# A nanobody against a DUF4440 domain-containing protein

Target, a DUF4440 domain-containing protein from Nitrosomonadales: MAKQSDDIEVIKQLAEDWRSGWLAGDAEALLSLYADDPVLMPSGQPAVFGKDAIRPLYQSVLKEYIFKSQTRLMDIEASGDLGYFWSTYKLTATPKAGGESFEEEGKSVFIVKRQHGGAWKISRLIDNSDRVPTSS

Starting nanobody (VHH): QVQLVESGGGLVQAGGSLRLSCGASGTISIFSEVGWYRQASGKQRELVASITSSGSTNYADSVKGRFTISRDNAKNTVYLQMNSLKPEDTAVYYCKAELNIYSIRLDYWGQGTQVTVSS

Predicted starting complex, target first:
């Protein structure tokens, strides 16, 4: 009970660090939250395997867009070295070069794993958009 | 960040061949489509050939049967083999990669490589 409660608080902080990293536009901060062999599963896109593939993706989108996200943390569970949380989100991406903002609503599931040394990291991230893809 | 670098351009006699290479600094497999475009002096940039992440290809009518697009995921490179070159193929050739994520489309362009076909 007490160990699980401590784990829940650490995972809550991981969820906040995720949101803060996107708001700050800090690709390396975001990458530091991932385990060694993460898989990103963006809605409607092929899976992205490993930090080496995620880094240039994040660098590219953060170079071109300012992101604002409102998240609502729904559930957190942890048992042993495995856990998950899921959130709903409202995302606004505003092009730095000008033009119309993109808005996206949906939910995400994060599978998290405790590492050696006790830190919790994101092992899998699954995004599920609420909208059918459209031009904005 | 994603960077695209073209190479393989140059001067060639009509009827000759060139192979253009487009190298990516990240993993090229994340792009939904990679293509070659060309822009002749005083004209609009036009699609020459493209290849999707699943391997489907598309060619402009003016190059069908002469040009072949391919990719090598291990080398993070997309190639354009240009055979039976004509003076009207003279242009700056650009590599373009498309990333689609949510409703955002990100287009990445290389700096271009000059191809000059002399008669």
């Amino acid at each position: 009970m007490a160990k699980q409660s401590d784990d829940i608080e650490v995972i809550k902080q991981l969820a906040e660090d995720w949101r803060s990293g996107w708001l700050a536009g800090d690709a390396e901060a975001l990458l530091s939250l991932y385990a060694d062999d993460p898989v990103l599963m963006p809605s409607g896109q092929p899976a992205v395997f490993g930090k080496d593939a995620i880094r240039p993706l994040y660098q590219s989108v953060l170079k071109e867009y300012i992101f604002k996200s409102q998240t609502r943390l729904m559930d957190i569970e942890a048992s042993g070295d495995l856990g998950y949380f899921w959130s709903t989100y409202k995302l606004t991406a505003t092009p730095k070069a000008g033009g119309e903002s993109f808005e996206e609503e949906g939910k995400s599931v994060f599978i998290v794993k405790r590492q050696h040394g006790g830190a919790w990291k994101i092992s899998r991230l699954i995004d599920n958009s609420d909208r059918v893809p459209t031009s904005s | 960040q994603v960077q695209l670098v073209e190479s393989g351009g140059g001067l060639v006699q009509a009827g000759g061949s060139l192979r253009l290479s487009c190298g990516a600094s990240g993993t090229i497999s994340i792009f939904s489509e990679v293509g070659w475009y060309r822009q002749a002096s005083g004209k609009q940039r036009e699609l020459v050939a493209s290849i999707t992440s699943s391997g489907s290809t598309n060619y402009a009518d003016s190059v069908k049967g002469r040009f072949t697009i391919s990719r090598d995921n291990a080398k993070n490179t997309v190639y354009l083999q240009m055979n039976s070159l004509k003076p009207e193929d003279t242009a700056v050739y650009y590599c373009k990669a498309e990333l689609n994520i949510y409703s955002i489309r990100l287009d990445y362009w290389g700096q271009g490589t000059q191809v000059t076909v002399s008669s």

The target site spans helical residues (W22, A53, P56 to V61, K63, E64), strand residues (L40, Y65, F67, F102 to E104) and loop residues (P42, Q45, P46, V48, R131). Numbering is sequential along each chain rather than an antibody scheme.

All structures and binding effects here are computed, not measured. Mutations are always in the binder, and each variant is made from and compared with the template, the best design so far. The first template is the starting nanobody, which cannot be placed reliably on the target.

## The CDR3 loop

Q: What does R105->I do in CDR3?

A: It is expected to hurt. Neither version has a dependable pose, so contacts cannot say why.

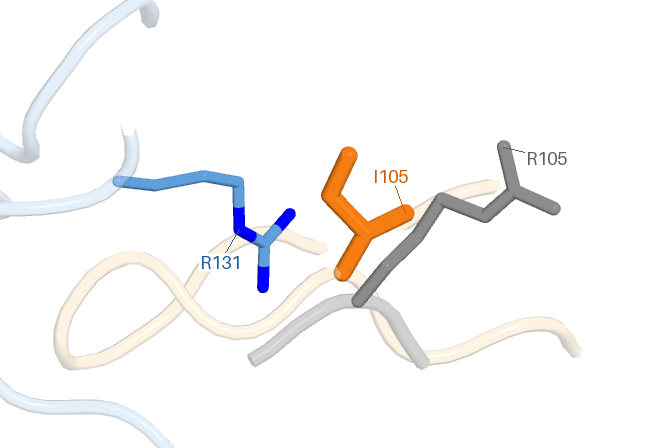
R105->I near target R131, with the old binder laid onto the new pose, the old side chain gray, the new one orange and target residues blue. Each close-up shows one of several predicted models, with close polar atoms joined by dashes; the description keeps to bonds found in a majority of the models.

Q: What about I101->L, in the same loop?

A: The variant is predicted to bind far more tightly and becomes the template. A definite pose appears, with L101 against target P42, L57, Y58 and V61. Leucine branches farther from the backbone than isoleucine, which may suit this hydrophobic patch.

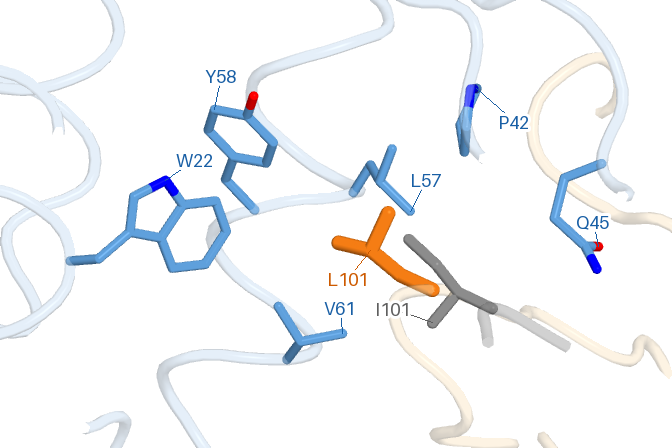
I101->L among target W22, P42, L57, Y58 and V61.

## Binder position 102 and the surrounding loops

Q: How does Y102->G + S103->R fare in CDR3?

A: It is a far poorer predicted binder, with no reliable pose. In the template, Y102 rests on target W22, L91, E104 and D127 and hydrogen-bonds to D127, while S103 hydrogen-bonds to target E104. This variant cannot separate the two changes.

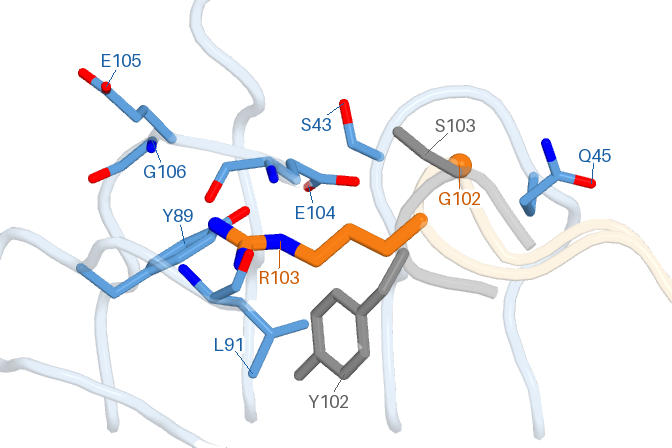
Y102->G + S103->R laid onto the earlier pose, near target Q45, L91 and E104.

Q: What follows from I30->Y + Y102->K, in CDR1 and CDR3?

A: Predicted binding is much weaker. The ring at 102 is gone, and a bulky tyrosine replaces the isoleucine that lay against target A53, P56 and L57. Either could explain why the pose becomes uncertain.

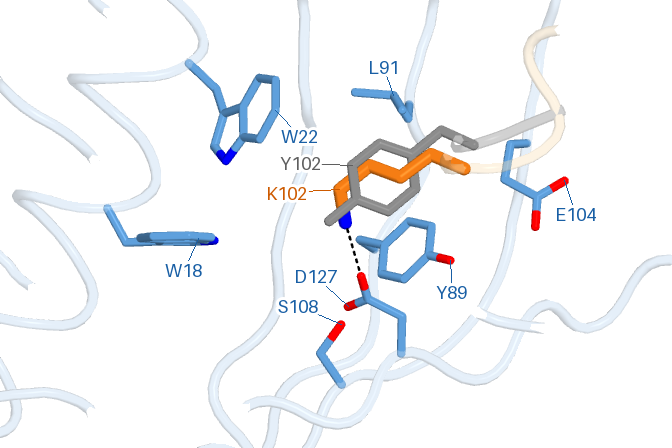
Y102->K near target W22, L91, E104 and D127.

Q: What if a CDR2 mutation joins the earlier pair, as S54->Y + Y102->G + S103->R?

A: This is expected to hurt badly. S54 has no lasting target contact to lose, and tyrosine there does not restore a pose to the pair.

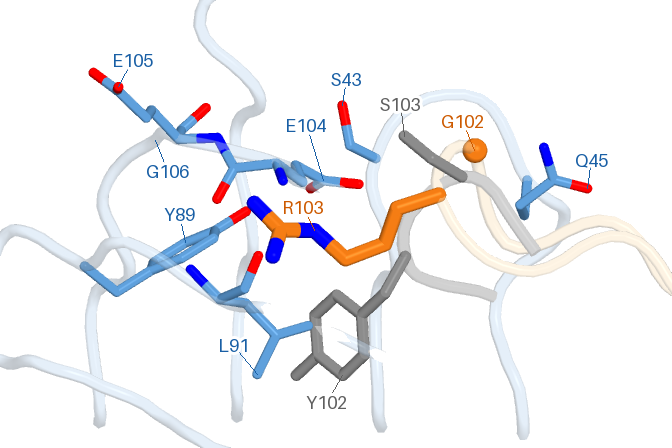
Y102->G + S103->R laid onto the earlier pose, near target S43, Q45 and E104.

Q: And Y102->G alone?

A: It is predicted to bind far more weakly, again without a settled pose. This template apparently depends on the tyrosine's packing and its bond to target D127. Losing it could by itself account for the earlier glycine results.

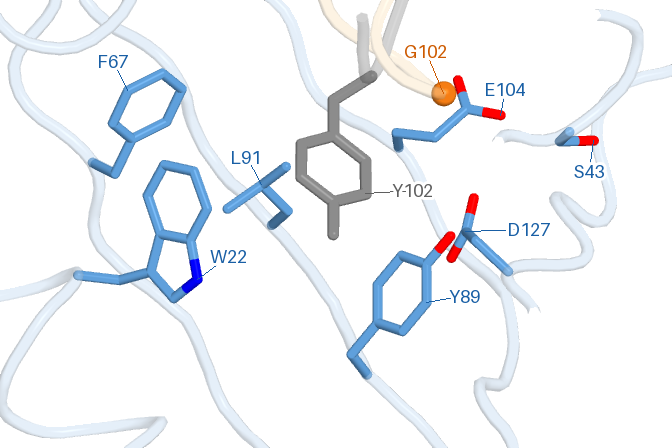
Y102->G near target W22, L91, E104 and D127.

Q: How does S53->R + Y108->Q, in CDR2 and CDR3, compare?

A: It is a much poorer predicted binder and cannot be placed with confidence. The small S53 sits against target P46, while Y108 only grazes target S60. Arginine may crowd the proline, but neither mutation is isolated.

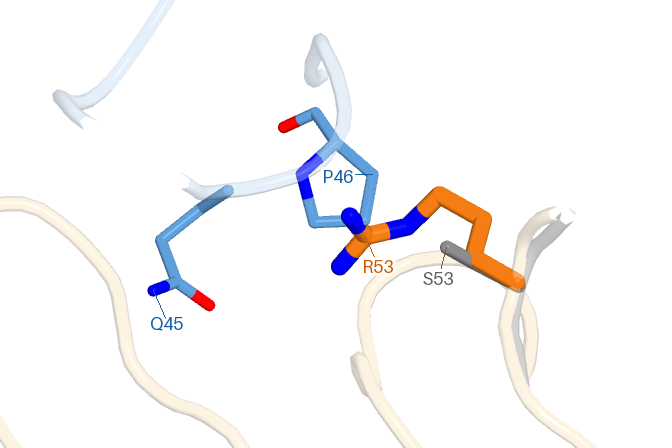
S53->R laid onto the earlier pose, beside target Q45 and P46.

## Between the target's helices and strands

Q: What is the effect of S54->Y + L101->Y + S103->R?

A: The variant is predicted to bind more tightly, and all three mutations enter the template. Y54 now meets target P46. Y101 keeps target P42, L57 and V61, trading Y58 for W22. R103 replaces serine's hydrogen bonds to target E104 with a salt bridge, bonds to the backbone of target E103, and lies against target F102 and R131, despite the latter's like charge.

Nearby, binder N100 gains a backbone hydrogen bond to target Q45, I104 gains target V61 and F102 but leaves A93, and Y102 leaves target W22. The credit belongs to the combination.

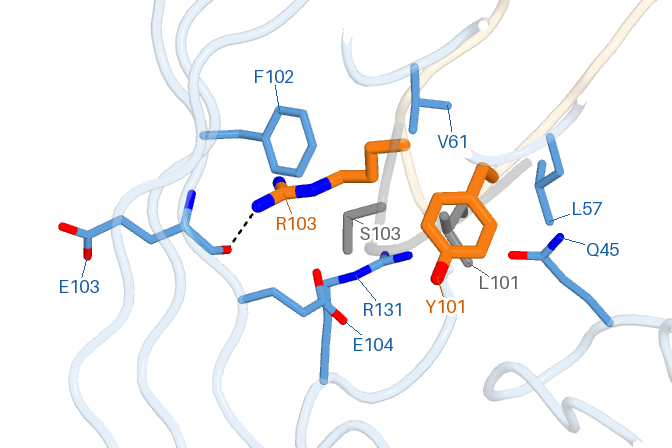
L101->Y + S103->R with target L57, V61, F102, E104 and R131.

Q: What happens with T27->K + I30->W + Y102->T + I104->W?

A: Predicted binding is far weaker, and the pose is lost. T27 and I30 touch the target helix around A53, Y102 bonds to target D127, and I104 nestles among target V61, Y65, F67 and F102. The tryptophans may be too large, though any of the four mutations could be responsible.

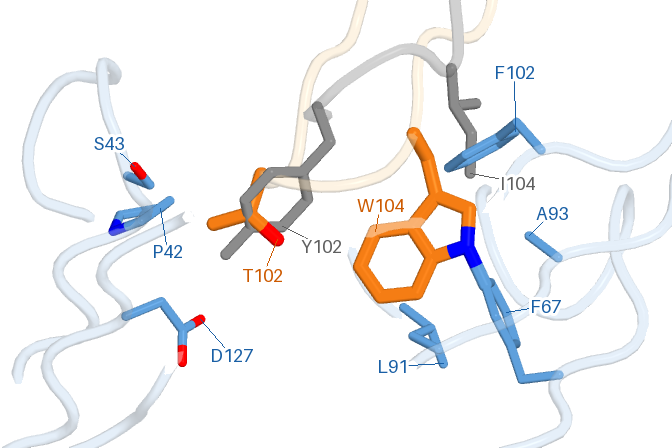
Y102->T + I104->W near target F67, L91, F102 and D127.

Q: What does I104->R do by itself?

A: It is expected to hurt greatly, and no trustworthy pose remains. The likely cause is a long, charged side chain in the largely aromatic pocket that isoleucine fills.

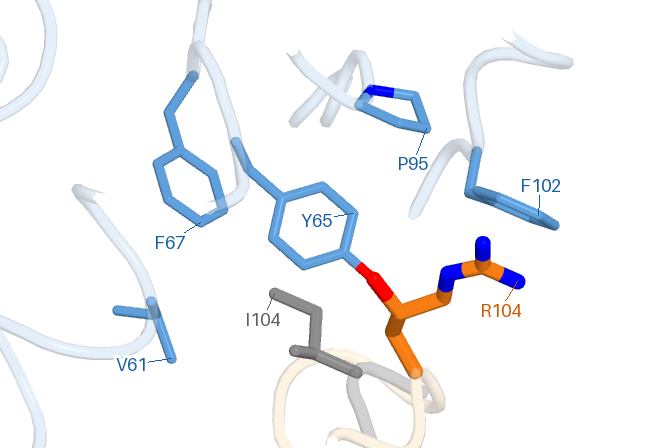
I104->R among target V61, Y65, F67 and F102.

Q: How does L99->G + Y101->Q fare in CDR3?

A: The variant is a far poorer predicted binder, with uncertain placement. Both original residues cover target L57, and Y101 also reaches target W22, P42 and V61. Glycine and polar glutamine probably cover this nonpolar surface poorly.

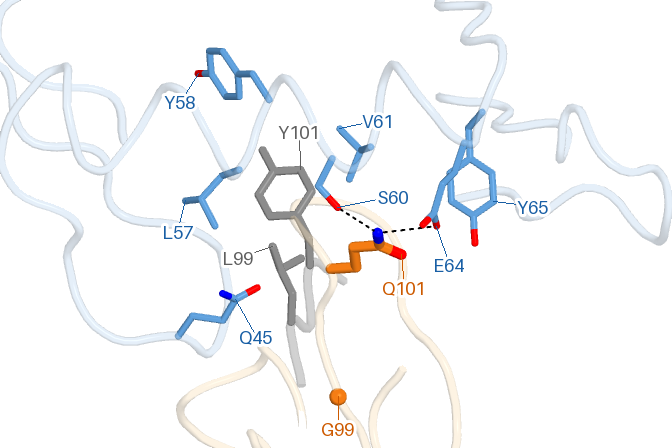
L99->G + Y101->Q near target L57, Y58 and V61.

Q: What about Y101->I + Y102->R + I104->S?

A: It is predicted to bind much more weakly and has no clear pose. Position 101 returns to the starting isoleucine, 102 loses its ring, and a small polar serine replaces the hydrophobic contact with target V61, Y65, F67 and F102. Their shares cannot be separated.

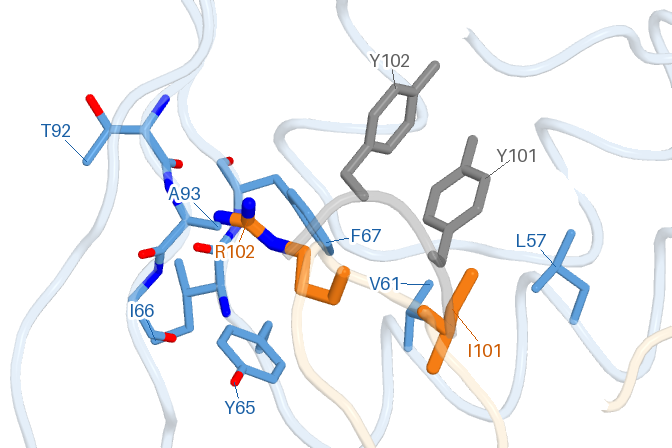
Y101->I + Y102->R laid onto the earlier pose, near target L57, V61, Y65 and F67.

Q: What comes of T27->R + L106->Y, in CDR1 and CDR3?

A: A much poorer predicted binder results, again without firm placement. T27 touches target A53, and L106 lies along target S60, V61 and E64. Both replacements are larger and may not fit against the helix.

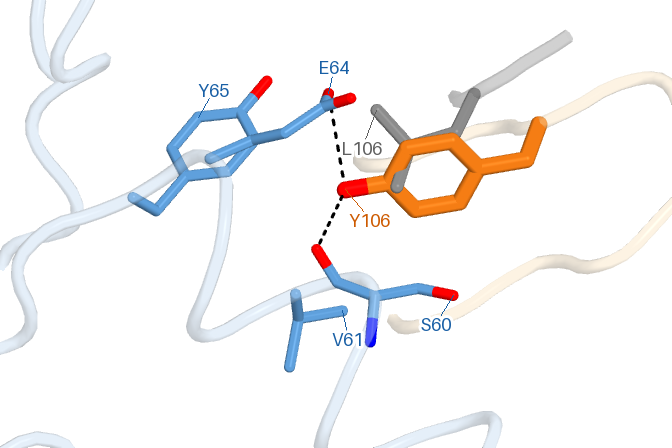
L106->Y beside target S60, V61, E64 and Y65.

Q: What does removing a hydroxyl with Y101->F do?

A: Predicted binding is about the same, so the template keeps tyrosine. Phenylalanine retains target W22, L57 and V61, and exchanges P42 for Y58 and F67. Hydrophobic packing seems to matter here more than the hydroxyl.

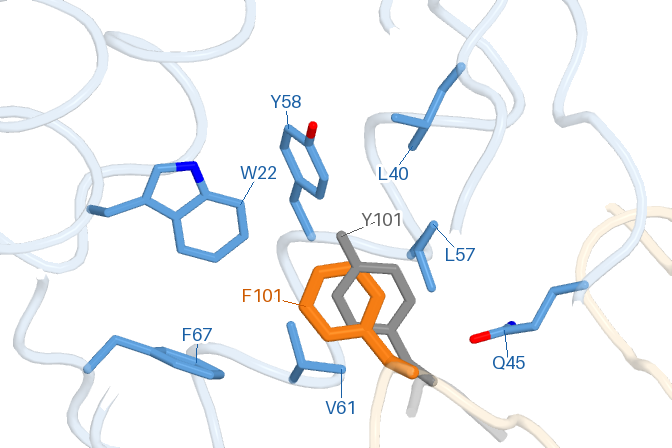
Y101->F among target W22, L57, Y58, V61 and F67.

Q: How does L99->V + Y102->K + I104->L + Y108->K compare?

A: It is predicted to bind far more weakly, although it keeps a pose. V99 hardly reaches target L57, K108 loses tyrosine's hydrogen bond to target S60, and the backbone bonds from binder 100 and 102 to target Q45 disappear. These losses may outweigh the new salt bridge from K102 to target D127 and binder Q1's new contacts with target Q59 and K63. L104 still occupies its pocket.

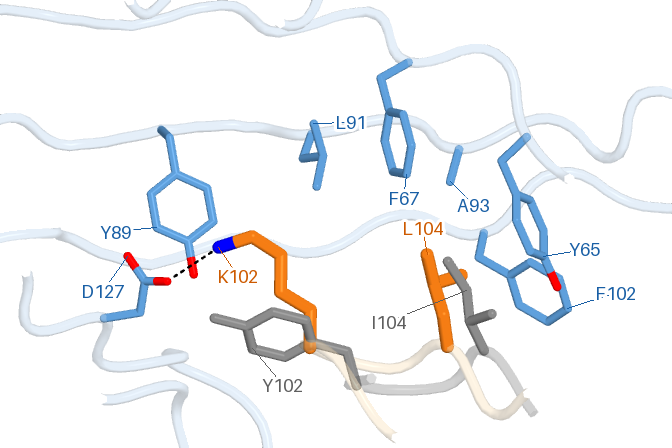
Y102->K + I104->L near target Y65, F67, L91, F102 and D127.

## The Q45 loop and the edges of the interface

Q: What does N100->E + Y102->G do in CDR3?

A: It is expected to help, and both mutations are carried forward. Both positions keep their backbone hydrogen bonds to target Q45, and E100 also presses against it. The tyrosine's contacts with target D127 go, as does binder R103's salt bridge to target E104, so contacts explain the gain poorly.

Y102->G alone was very costly in the earlier predictions. With Y54, E100, Y101 and R103 present, the loop may no longer need that ring.

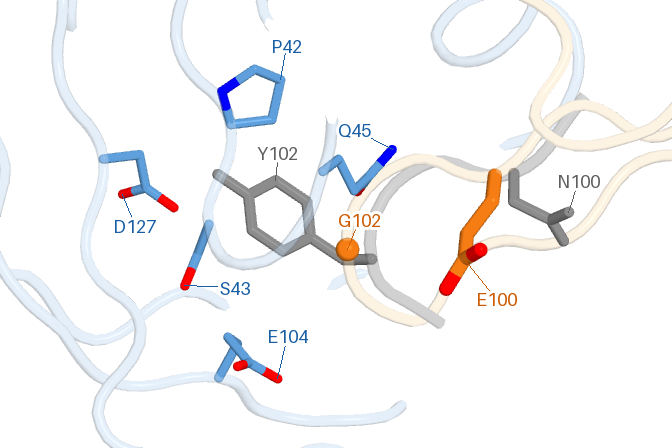
N100->E + Y102->G near target Q45, E104 and D127.

Q: What about E33->I in CDR1?

A: It makes little difference to predicted binding, and the template stays. Neither side chain holds a contact with the target.

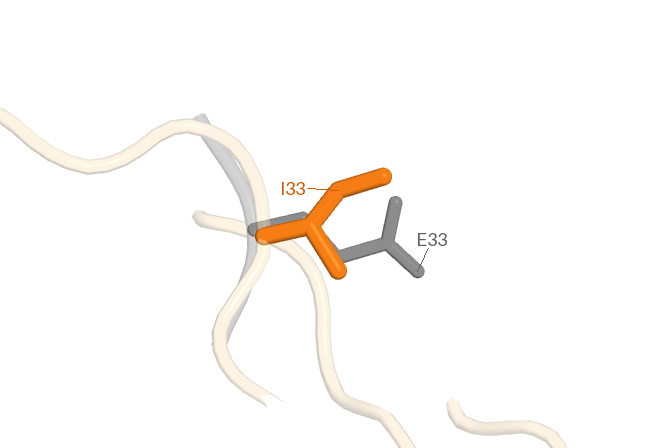
E33->I, with no target residue close enough to draw.

Q: How does I28->L + F31->L + E98->R + R105->K, in CDR1 and CDR3, fare?

A: The variant is a better predicted binder and becomes the template. None of these positions touches the target consistently, before or after. Binder Q1 gains a backbone hydrogen bond to target Q59, so the effect may be indirect, perhaps through loop shape.

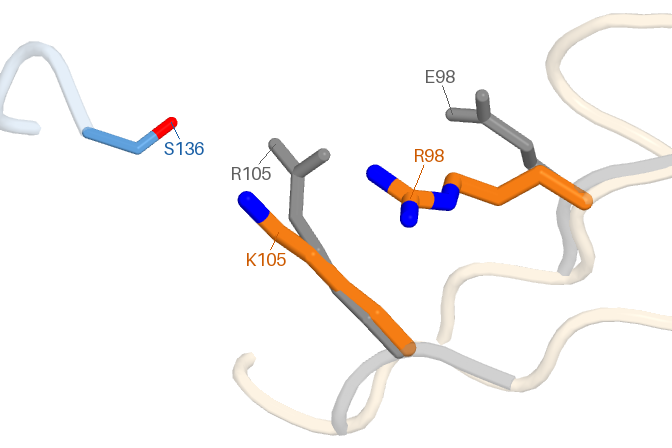
E98->R + R105->K with target S136.

## The whole interface

That last template is the best design, a far better predicted binder than the start, with a confidently modelled interface: QVQLVESGGGLVQAGGSLRLSCGASGTLSILSEVGWYRQASGKQRELVASITSYGSTNYADSVKGRFTISRDNAKNTVYLQMNSLKPEDTAVYYCKARLEYGRIKLDYWGQGTQVTVSS

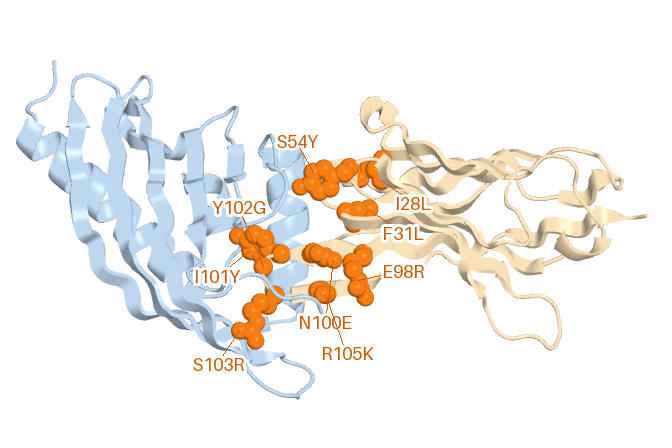
The final complex, with the target pale blue, the binder pale orange and side chains that differ from the start as orange spheres.

The predictions favor a hydrophobic core supplied by CDR3. Binder 101 needs leucine or an aromatic ring against target L57 and V61, and binder 104 suits isoleucine among target V61, Y65, F67 and F102. Binder I30, L99 and L106 line the target helix, and Y54 covers target P46.

Polar contacts surround this core. The backbones of binder E100 and G102 bond to target Q45, R103 bonds to target E103 and again forms its salt bridge with E104, Y108 bonds to target S60, and Q1 to target Q59 and K63.

The clearest things to avoid are isoleucine at binder 101 and arginine at 104. Larger residues at 27, 30, 53 or 106 and smaller ones at 99 are also suspect, though seen only in combinations. Position 102 depends on its neighbors: the predictions favor glycine there only alongside E100 in the Y101 and R103 loop.